The target is the gas vesicle synthesis protein from Paracoccaceae, possibly a single domain of it.

Target sequence: MEQPKPGSFSTEGGAAAMSMVEIIALARRALTAMNGSPIDAVAQCEGEDDGSWRVVIDVVESPARMGNNDLLCAYEIRVSPQGKVAGFQRLGRYHREDGSVG

Starting nanobody, numbered sequentially along the chain: QVQLQESGGGLVQAGGSLRLSCAASGIISNAIFAAWYRQTPGKQRERIAIILSEDLTQYVDSVKGRFTISRDDAKNTMYLQMNSLIPEDTAVYYCNLEDAVGLTGKEFWGRGTQVTVSS

Folding the sequences together gives this model.
Amino acid sequence: MEQPKPGSFSTEGGAAAMSMVEIIALARRALTAMNGSPIDAVAQCEGEDDGSWRVVIDVVESPARMGNNDLLCAYEIRVSPQGKVAGFQRLGRYHREDGSVG
Amino acid sequence: QVQLQESGGGLVQAGGSLRLSCAASGIISNAIFAAWYRQTPGKQRERIAIILSEDLTQYVDSVKGRFTISRDDAKNTMYLQMNSLIPEDTAVYYCNLEDAVGLTGKEFWGRGTQVTVSS
């Protein structure tokens, strides 16, 4: 097994050595606190070399009247190496069938 | 076990100011956010302000521009500065904090402090 990066294995590298699963849970809670739209999917979660994280989450901004072509909105949540929400940015809107990452 | 205690409430004349404090006792490993709620008799508790970090705050329209939420992590304390108070601000004010422990986190509430704004 490859040695995990310090944030997923050890707490010695910072105040909050959170795993990817914990970071996603934190980002989902932060997004819900800031925006009440239902979450559609976690599109990205990437750890940075400095121990920070970038999480991209899509919410359903407007459900489609028929079918599945909902209007989605992507948000970026940045989490500091200390495990605090350090950034919150709307990235843009798109319809599901147009795909932001598809 | 974290316990939250509000202070700074009381009676104030309309147009006046109060600063509420919410002190946490116990160990908070990683607060995701802190918030202030208020409740008048017969109504649901309403979140009026939330802070995730120094630059990430939100307010309900009724208090925007008059109230300021802040936090001092070194003192383990959150504040609500309330300016230009009006009788409609009369309520019990509660602090709320969510700590990012594990996957579910933990949510904590204070016992409330009464704010009464006289006309």
């Amino acid at each position: 097994m490859e040695q995990p990066k310090p944030g997923s294995f050890s707490t010695e590298g910072g105040a909050a050595a959170m795993s990817m699963v914990e970071i996603i849970a934190l980002a989902r809670r932060a997004l819900t606190a800031m925006n009440g739209s239902p979450i559609d999917a976690v599109a990205q979660c990437e750890g940075e070399d400095d121990g920070s994280w970038r999480v991209v989450i899509d919410v359903v901004e407007s459900p489609a009247r028929m079918g599945n072509n909902d209007l989605l909105c992507a948000y970026e949540i940045r989490v500091s190496p200390q495990g605090k929400v350090a950034g919150f940015q709307r990235l843009g809107r798109y319809h599901r069938e147009d795909g932001s990452v598809g | 076990q974290v316990q939250l205690q509000e202070s700074g409430g009381g009676l104030v004349q309309a147009g006046g100011s109060l600063r509420l404090s919410c002190a946490a006792s116990g160990i908070i490993s990683n607060a995701i956010f802190a918030a202030w709620y208020r409740q008048t008799p017969g109504k649901q508790r309403e979140r009026i302000a939330i802070i995730l970090s120094e630059d990430l705050t939100q307010y309900v329209d009724s208090v925007k521009g008059r109230f300021t939420i802040s936090r001092d992590d070194a003192k383990n304390t959150m504040y609500l500065q309330m300016n230009s108070l009006i009788p409609e601000d009369t309520a019990v004010y509660y602090c709320n904090l969510e700590d990012a422990v594990g996957l579910t986190g933990k949510e904590f509430w204070g016992r409330g402090t009464q704010v009464t704004v006289s006309s």

All structures and effects on binding described here are computed, and only experiments could confirm them.

The first mutant changes serine 53 to leucine in CDR2 and is a poorer predicted binder than the starting nanobody. Ser53 only grazes the target's Val85, and with leucine in its place the model finds no reliable binding pose. A larger side chain may be hard to accommodate here, even beside a hydrophobic neighbor. The starting nanobody remains the template, the best design so far, on which each new mutant is built.

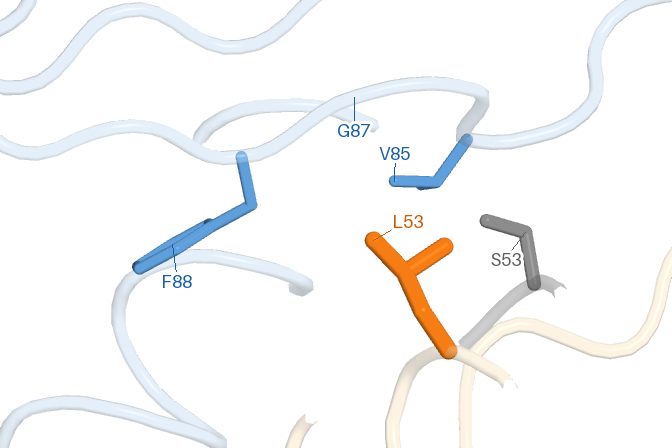
Serine 53 to leucine near target Val85, Gly87 and Phe88, with the old side chain in gray, the new one in orange and target residues in blue. Only one of the repeated predictions is pictured each time, with dashes for its possible hydrogen bonds; the text follows the consensus of the predictions, so the two can differ.

Mutating alanine 31 to tryptophan in CDR1 is predicted to be neutral. Alanine makes only glancing contact with the target's Lys84, and the much larger indole ring does no more. In CDR3, the backbone of Leu103 gains a hydrogen bond to target Arg29, while Glu98 stops packing against that arginine. Position 31 appears to lie at the rim of the interface, where bulk is tolerated but unrewarded, and alanine stays.

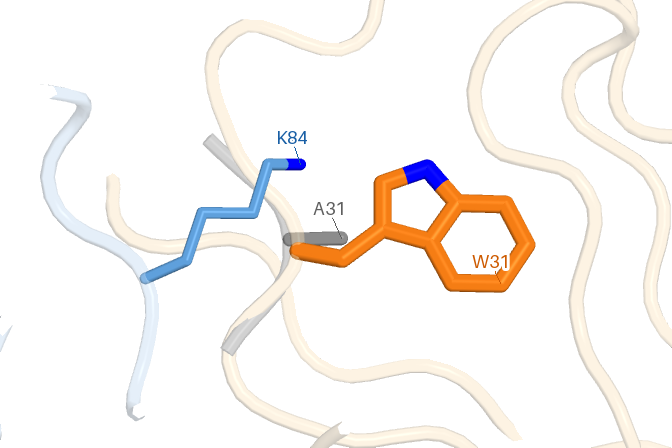
Alanine 31 to tryptophan, shown with target Lys84.

Changing leucine 52 to proline in CDR2 makes the nanobody less likely to bind, by the model. Leu52 rests against the target's helical Ala30 and Met34 and its loop residue Val85, bridging both parts of a hydrophobic patch. The mutant has no dependable pose. Proline has less reach and restricts the backbone, and either property could be responsible. The template keeps leucine.

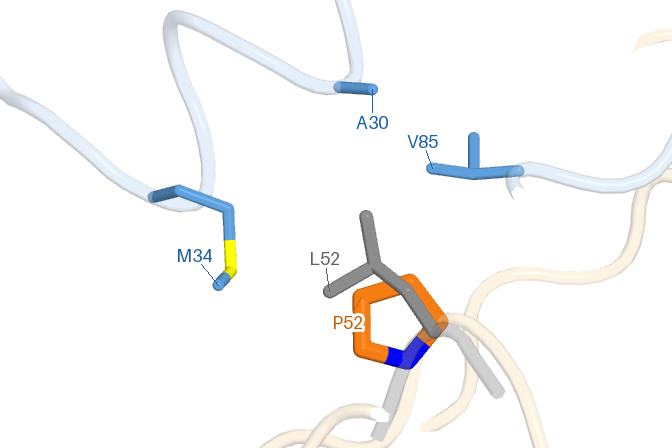
Leucine 52 to proline, laid onto the template's pose, with target Ala30, Met34 and Val85.

Replacing aspartate 99 with leucine in CDR3 gives a far better predicted binder. Neither side chain makes steady contact with the target, and the changes appear elsewhere. The binder's Ser53 gains a hydrogen bond to the backbone of target Val85. Meanwhile, Asn30 loses its hydrogen bond to the backbone of target Gly83, and target Arg29 loses both the packing of Glu98 and its bond to the Thr104 backbone. These contacts do not account for so large a gain, though exchanging a charge for a hydrophobic group may help CDR3 settle into a favorable shape. This mutant becomes the template.

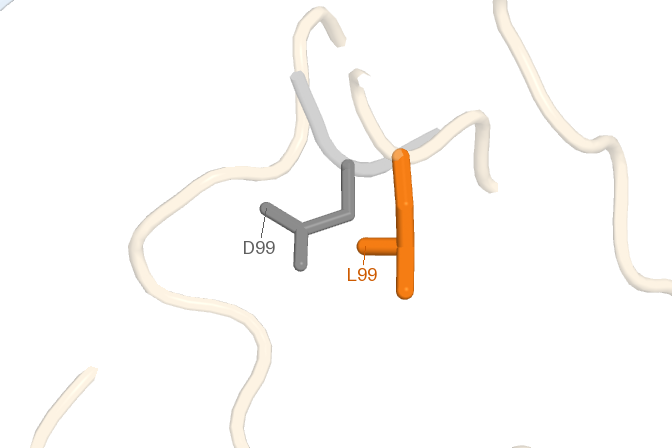
Aspartate 99 to leucine, with no target residue close enough to draw.

Glutamate 107 to glutamine, also in CDR3, is predicted to be neutral. The position has no lasting contact with the target before or after. Removing this negative charge leaves the prediction essentially where it was, so the gain at position 99 probably does not reflect a general preference for a less acidic loop. The mutation is not kept.

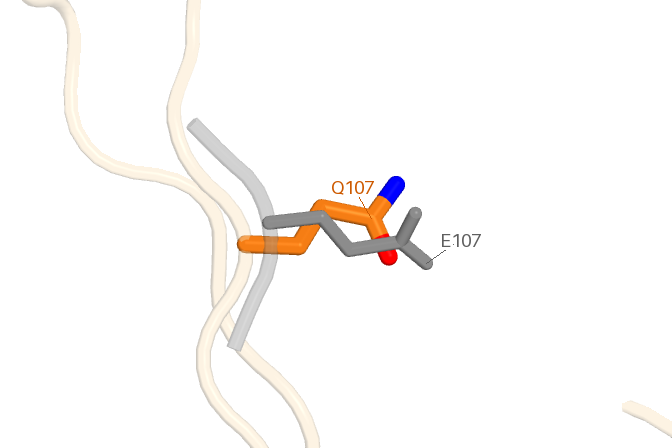
Glutamate 107 to glutamine, with no target residue near enough to be shown.

The next mutant combines isoleucine 32 to tryptophan, leucine 52 to tryptophan, serine 53 to leucine and leucine 103 to lysine, and it is predicted to be strongly deleterious. In the template, Ile32 in CDR1 lies against the target's Leu26, Arg29 and Ala30, Leu52 covers its hydrophobic patch, and Ser53 bonds to its backbone. Leu103 sits on Val21, Glu22 and Ala25, earlier along the target helix. The mutant cannot be placed with confidence. Crowding by the tryptophans is plausible, but no single mutation can be blamed, and all are discarded.

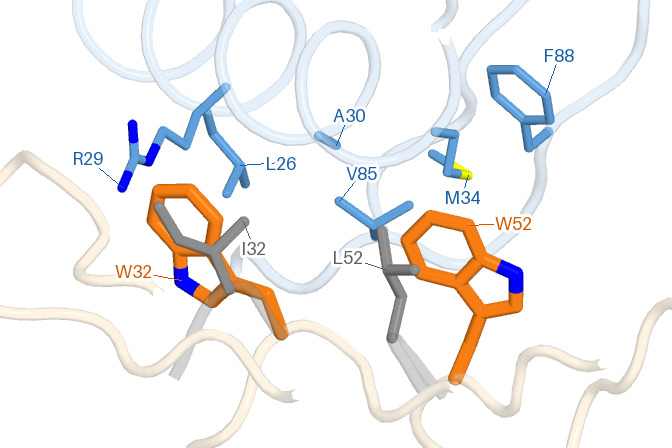
Leucine 52 to tryptophan and isoleucine 32 to tryptophan, with target Leu26, Arg29, Ala30, Met34, Val85 and Phe88.

With threonine 104 changed to glutamate in CDR3, the nanobody is about as likely to bind as the template, by the model. Threonine just brushes the target's Arg29, whereas glutamate forms a salt bridge with it. The charges are complementary, but an exposed ion pair often gains little over the same groups surrounded by water, which may explain the flat result. The template is unchanged.

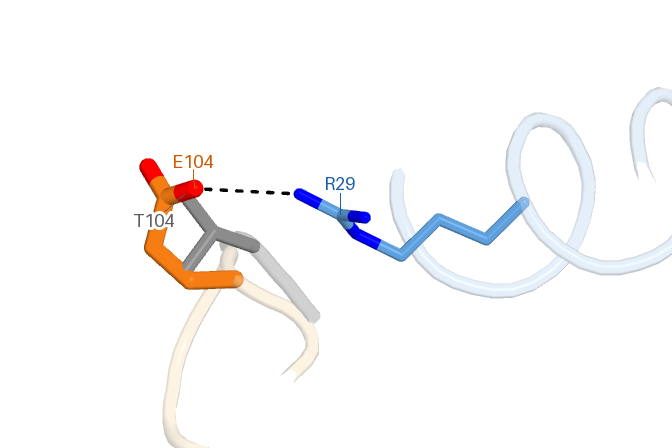
Threonine 104 to glutamate, shown with target Arg29.

Serine 53 to tyrosine yields a poorer predicted binder. The ring packs against the target's Lys84 and Ala86, but the hydrogen bond from serine to the Val85 backbone is gone. The binder's framework Arg71 is also no longer close to Lys84, and even relief from that like-charge pairing does not rescue the mutant. Together with the leucine result, this suggests that a small polar residue suits position 53 better than added hydrophobic surface. Serine is retained.

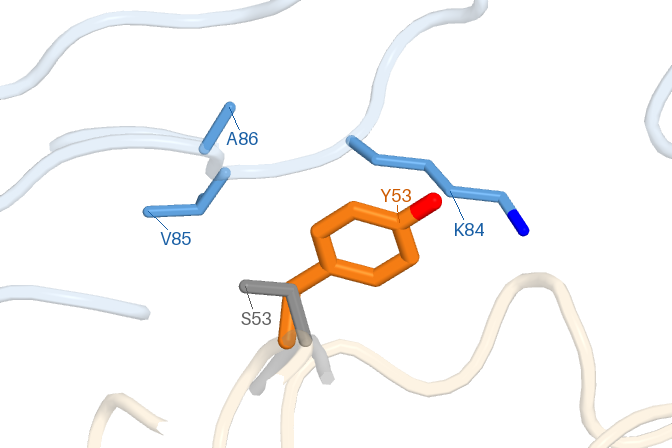
Serine 53 to tyrosine, with target Lys84, Val85 and Ala86.

Phenylalanine 33 to tryptophan, leucine 52 to isoleucine, serine 53 to glutamine and leucine 103 to isoleucine together make a much poorer predicted binder. Trp33 in CDR1 sits on the target's Ala33, as phenylalanine does. Gln53 preserves the bond to the Val85 backbone and adds packing on target Lys84 and Val85, while the binder's Glu54 now meets Lys84 and Ala86.

Both isoleucines, however, cover less than the leucines they replace: Ile52 misses target Ala30, and Ile103 misses target Ala25. The binder's Leu56 also loses target Phe88, and both Arg71 and the salt-bridging framework Asp73 part from Lys84. Thinner hydrophobic packing could outweigh the additions, though the mutations cannot be judged separately. None is carried forward.

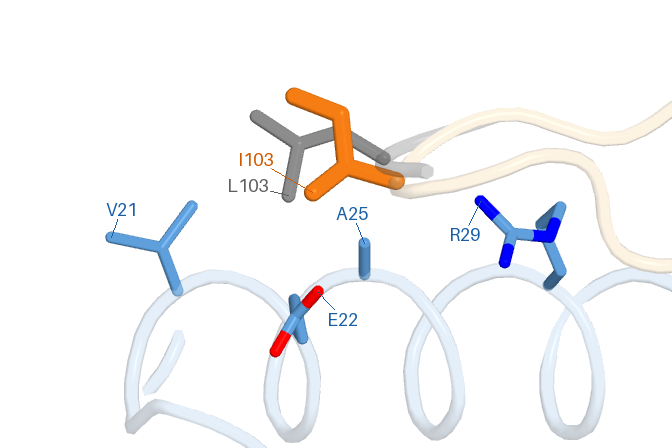
Leucine 103 to isoleucine, with target Val21, Glu22, Ala25 and Arg29.

A mutant carrying isoleucine 32 to proline, phenylalanine 33 to aspartate, isoleucine 50 to leucine and leucine 103 to proline is far less likely to bind, by the model. All the original residues lie on the target helix, with Phe33 and the CDR2 residue Ile50 sharing target Ala33. No credible pose emerges for the mutant. Prolines can distort loops and aspartate is a poor partner for a methyl group, so several causes are possible. The template stands.

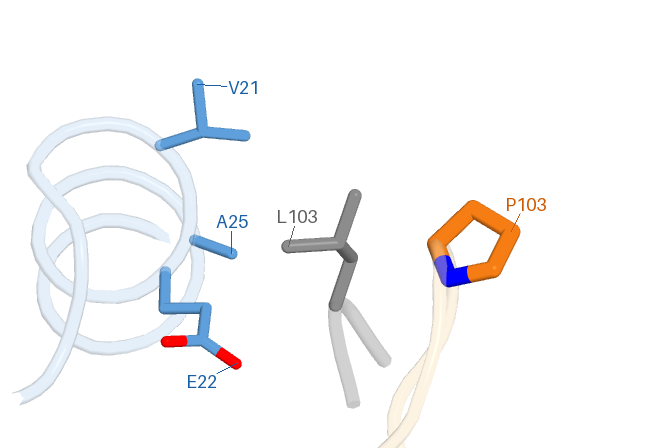
Leucine 103 to proline, laid onto the template's pose, with target Val21, Glu22 and Ala25.

The combination of isoleucine 32 to leucine, alanine 34 to valine, threonine 104 to glutamate and lysine 106 to threonine is predicted to be beneficial. Leu32 keeps the packing on target Leu26, Arg29 and Ala30. Position 34 in CDR1 and position 106 in CDR3 have no steady target contact either way, and Glu104 this time only skims Arg29.

The notable change is that the backbones of the binder's Leu99, Ala100 and Gly102 now hydrogen-bond to target Arg29, although the salt bridge from Asp73 to target Lys84 is lost. Arginine's guanidinium group is well suited to donating bonds to a ring of backbone carbonyls, so a better-fitting CDR3 is a reasonable explanation. Glu104 was neutral alone, and no individual mutation can take the credit. All four enter the new template.

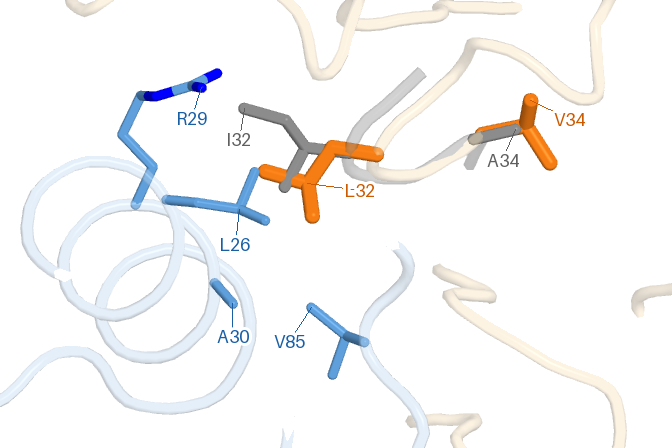
Isoleucine 32 to leucine and alanine 34 to valine, with target Leu26, Arg29, Ala30 and Val85.

Leucine 103 to threonine is predicted to be deleterious. Leucine spans the target's Val21, Glu22 and Ala25, while the shorter, more polar threonine reaches only Ala25. This end of the helix seems to need an aliphatic side chain with enough reach, in keeping with the reduced coverage seen for isoleucine. Leu103 stays.

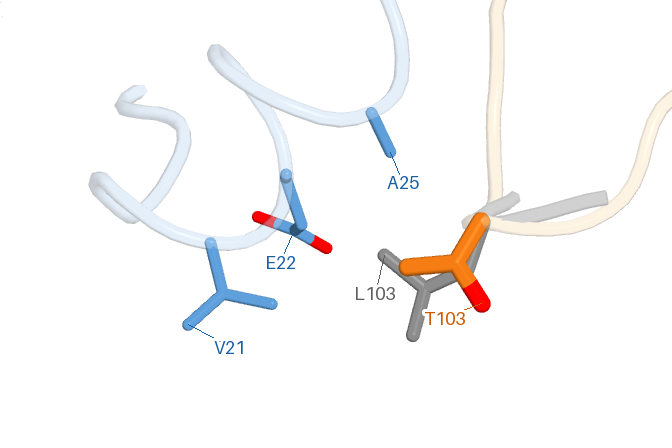
Leucine 103 to threonine, with target Val21, Glu22 and Ala25.

Combining serine 29 to arginine, phenylalanine 33 to tyrosine, leucine 52 to asparagine and leucine 103 to phenylalanine produces a far poorer predicted binder. In the template, the backbone of Ser29 in CDR1 hydrogen-bonds to the target's Lys84, and the other residues supply hydrophobic packing. The model cannot settle on a pose for the mutant. Arginine would bring positive charge near Lys84 and asparagine would put a polar amide on the hydrophobic patch, but these remain untested suspects. The set is dropped.

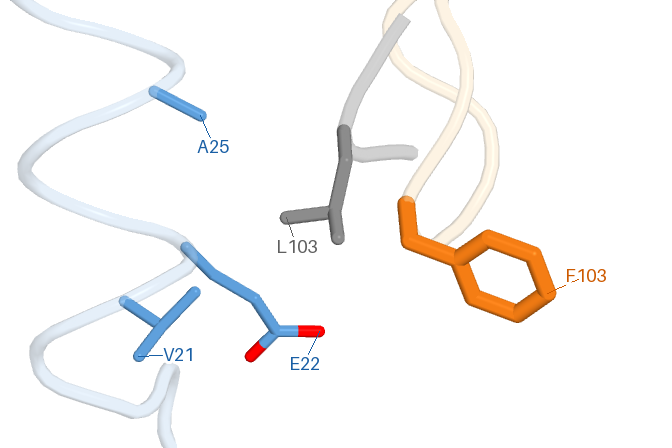
Leucine 103 to phenylalanine, laid onto the template's pose, with target Val21, Glu22 and Ala25.

When alanine 100 is mutated to leucine in CDR3, the nanobody is less likely to bind, by the model. The new side chain packs against the target's Leu26 and Arg29, but the backbone hydrogen bonds to Arg29 from positions 99, 100 and 102 all disappear. The extra bulk probably displaces the loop, and the new packing does not appear to repay that cost. The template keeps alanine.

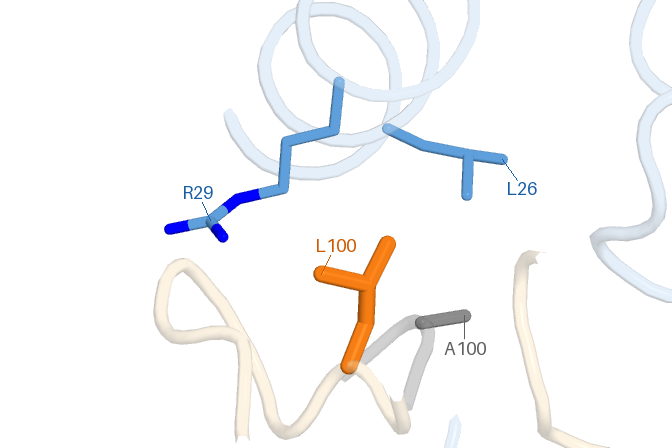
Alanine 100 to leucine, with the old binder laid onto the new pose and target Leu26 and Arg29 drawn.

Leucine 32 to tryptophan is predicted to be severely deleterious. Tryptophan still touches the target's Leu26 and Arg29 but loses Ala30, and the backbones of the binder's Leu99, Ala100 and Gly102 again let go of Arg29. Since isoleucine and leucine both fit here, the site seems sized for a medium aliphatic group, with a large ring disturbing the way CDR3 meets the arginine. Leu32 is retained.

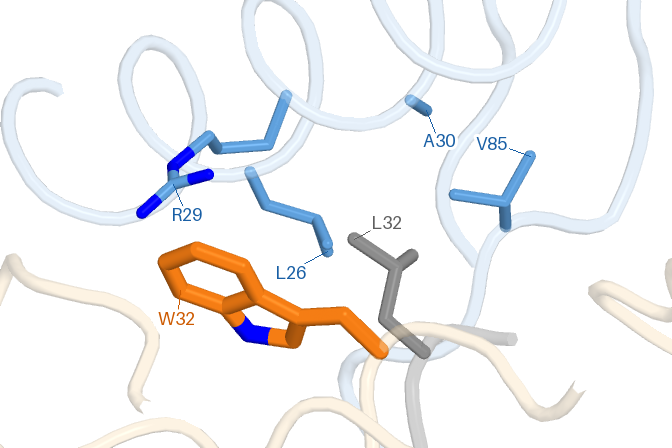
Leucine 32 to tryptophan, with target Leu26, Arg29, Ala30 and Val85.

Glycine 102 to serine in CDR3 gives a much poorer predicted binder. The backbone hydrogen bond to the target's Arg29 survives, so the contacts do not explain the drop. Glycine can adopt backbone angles that strain other residues, and this loop may depend on that freedom. The mutation is set aside.

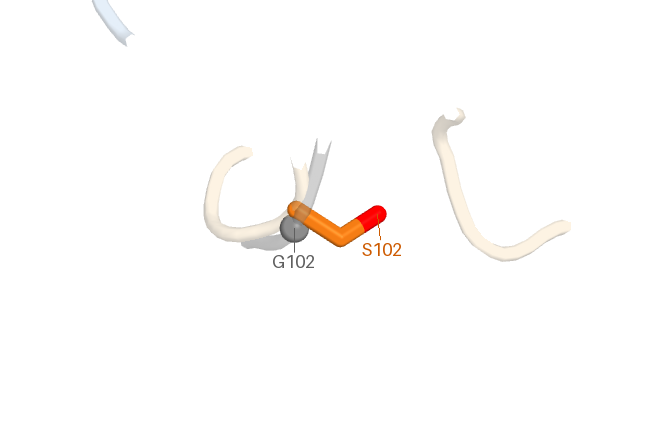
Glycine 102 to serine, with no target residue close enough to appear.

Changing leucine 56 to isoleucine in CDR2 makes a better predicted binder. Leucine contacts the target's Val85 and its strand residues Gly87 and Phe88. Isoleucine keeps these and adds Met34 and Ala86, and the binder's Asp73 regains its salt bridge with target Lys84. Branching closer to the backbone apparently fits the space between helix and strand more fully. This mutant becomes the template.

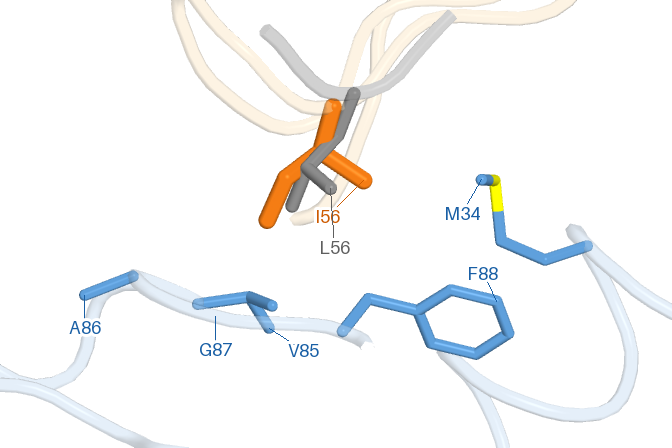
Leucine 56 to isoleucine, with target Met34, Val85, Ala86, Gly87 and Phe88.

Threonine 57 to isoleucine, next door in CDR2, is predicted to be neutral. Threonine has marginal contact with the target's Met34, and isoleucine has no steady contact at all. The salt bridge from the binder's Asp73 to target Lys84 is lost without an evident penalty, suggesting that it contributes little. Thr57 stays.

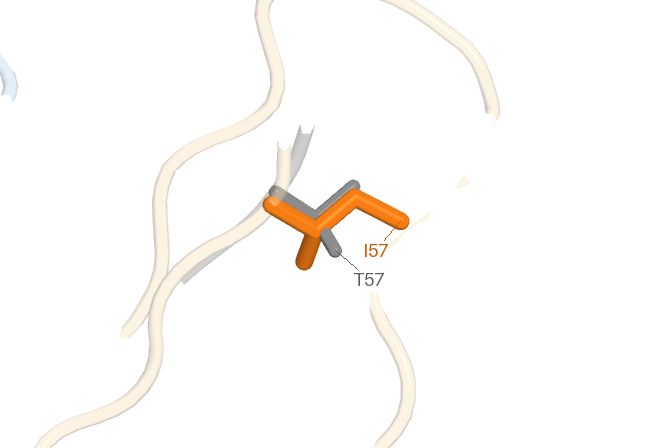
Threonine 57 to isoleucine, with no target residue within drawing range.

The best design overall carries isoleucine 32 to leucine, alanine 34 to valine, leucine 56 to isoleucine, aspartate 99 to leucine, threonine 104 to glutamate and lysine 106 to threonine. It is a far better predicted binder than the starting nanobody, and its interface is modelled with confidence.

Final sequence: QVQLQESGGGLVQAGGSLRLSCAASGIISNALFVAWYRQTPGKQRERIAIILSEDITQYVDSVKGRFTISRDDAKNTMYLQMNSLIPEDTAVYYCNLELAVGLEGTEFWGRGTQVTVSS

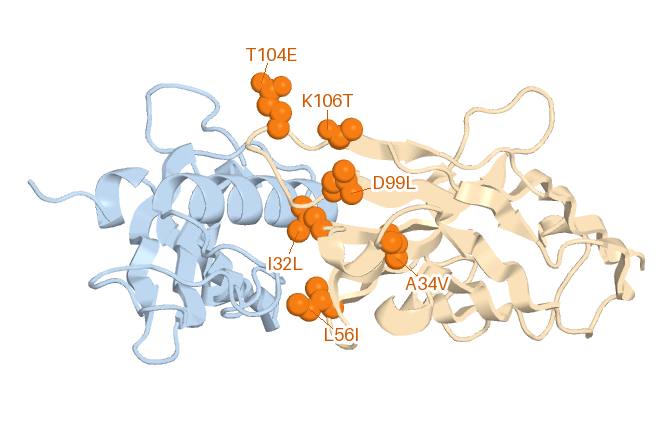
The whole final complex, with the target in pale blue, the binder in pale orange and side chains that differ from the start as orange spheres.

For this target, the predictions favor closely fitted, medium-sized hydrophobic side chains along the helix and the neighboring strand. On the helix, the binder's Leu103 covers Val21, Glu22 and Ala25, its Leu32 covers Leu26, Arg29 and Ala30, and its Phe33 and Ile50 share Ala33. The binder's Leu52 and Ile56 join target Met34 to Val85 and the strand through Phe88. Shape matters as well as size, with isoleucine preferred over leucine at position 56.

The favored polar contacts mostly involve a backbone. Target Arg29 is held by the CDR3 backbone at Leu99, Ala100 and Gly102, alongside a salt bridge from Glu98. The predictions prefer leucine over aspartate at 99, a small residue at 100 and glycine at 102. A small, polar Ser53 bonds to the backbone of target Val85, while the binder's Arg47 and Gln58, never varied, bond to the backbones of target Ala33 and Met34.

The predictions argue against bulky replacements at binder positions 32, 53 and 100, proline at 52, a shorter polar residue at 103, and changing several core contacts at once. Extra salt bridges and substitutions at peripheral positions 31, 57 and 107 bring little predicted benefit.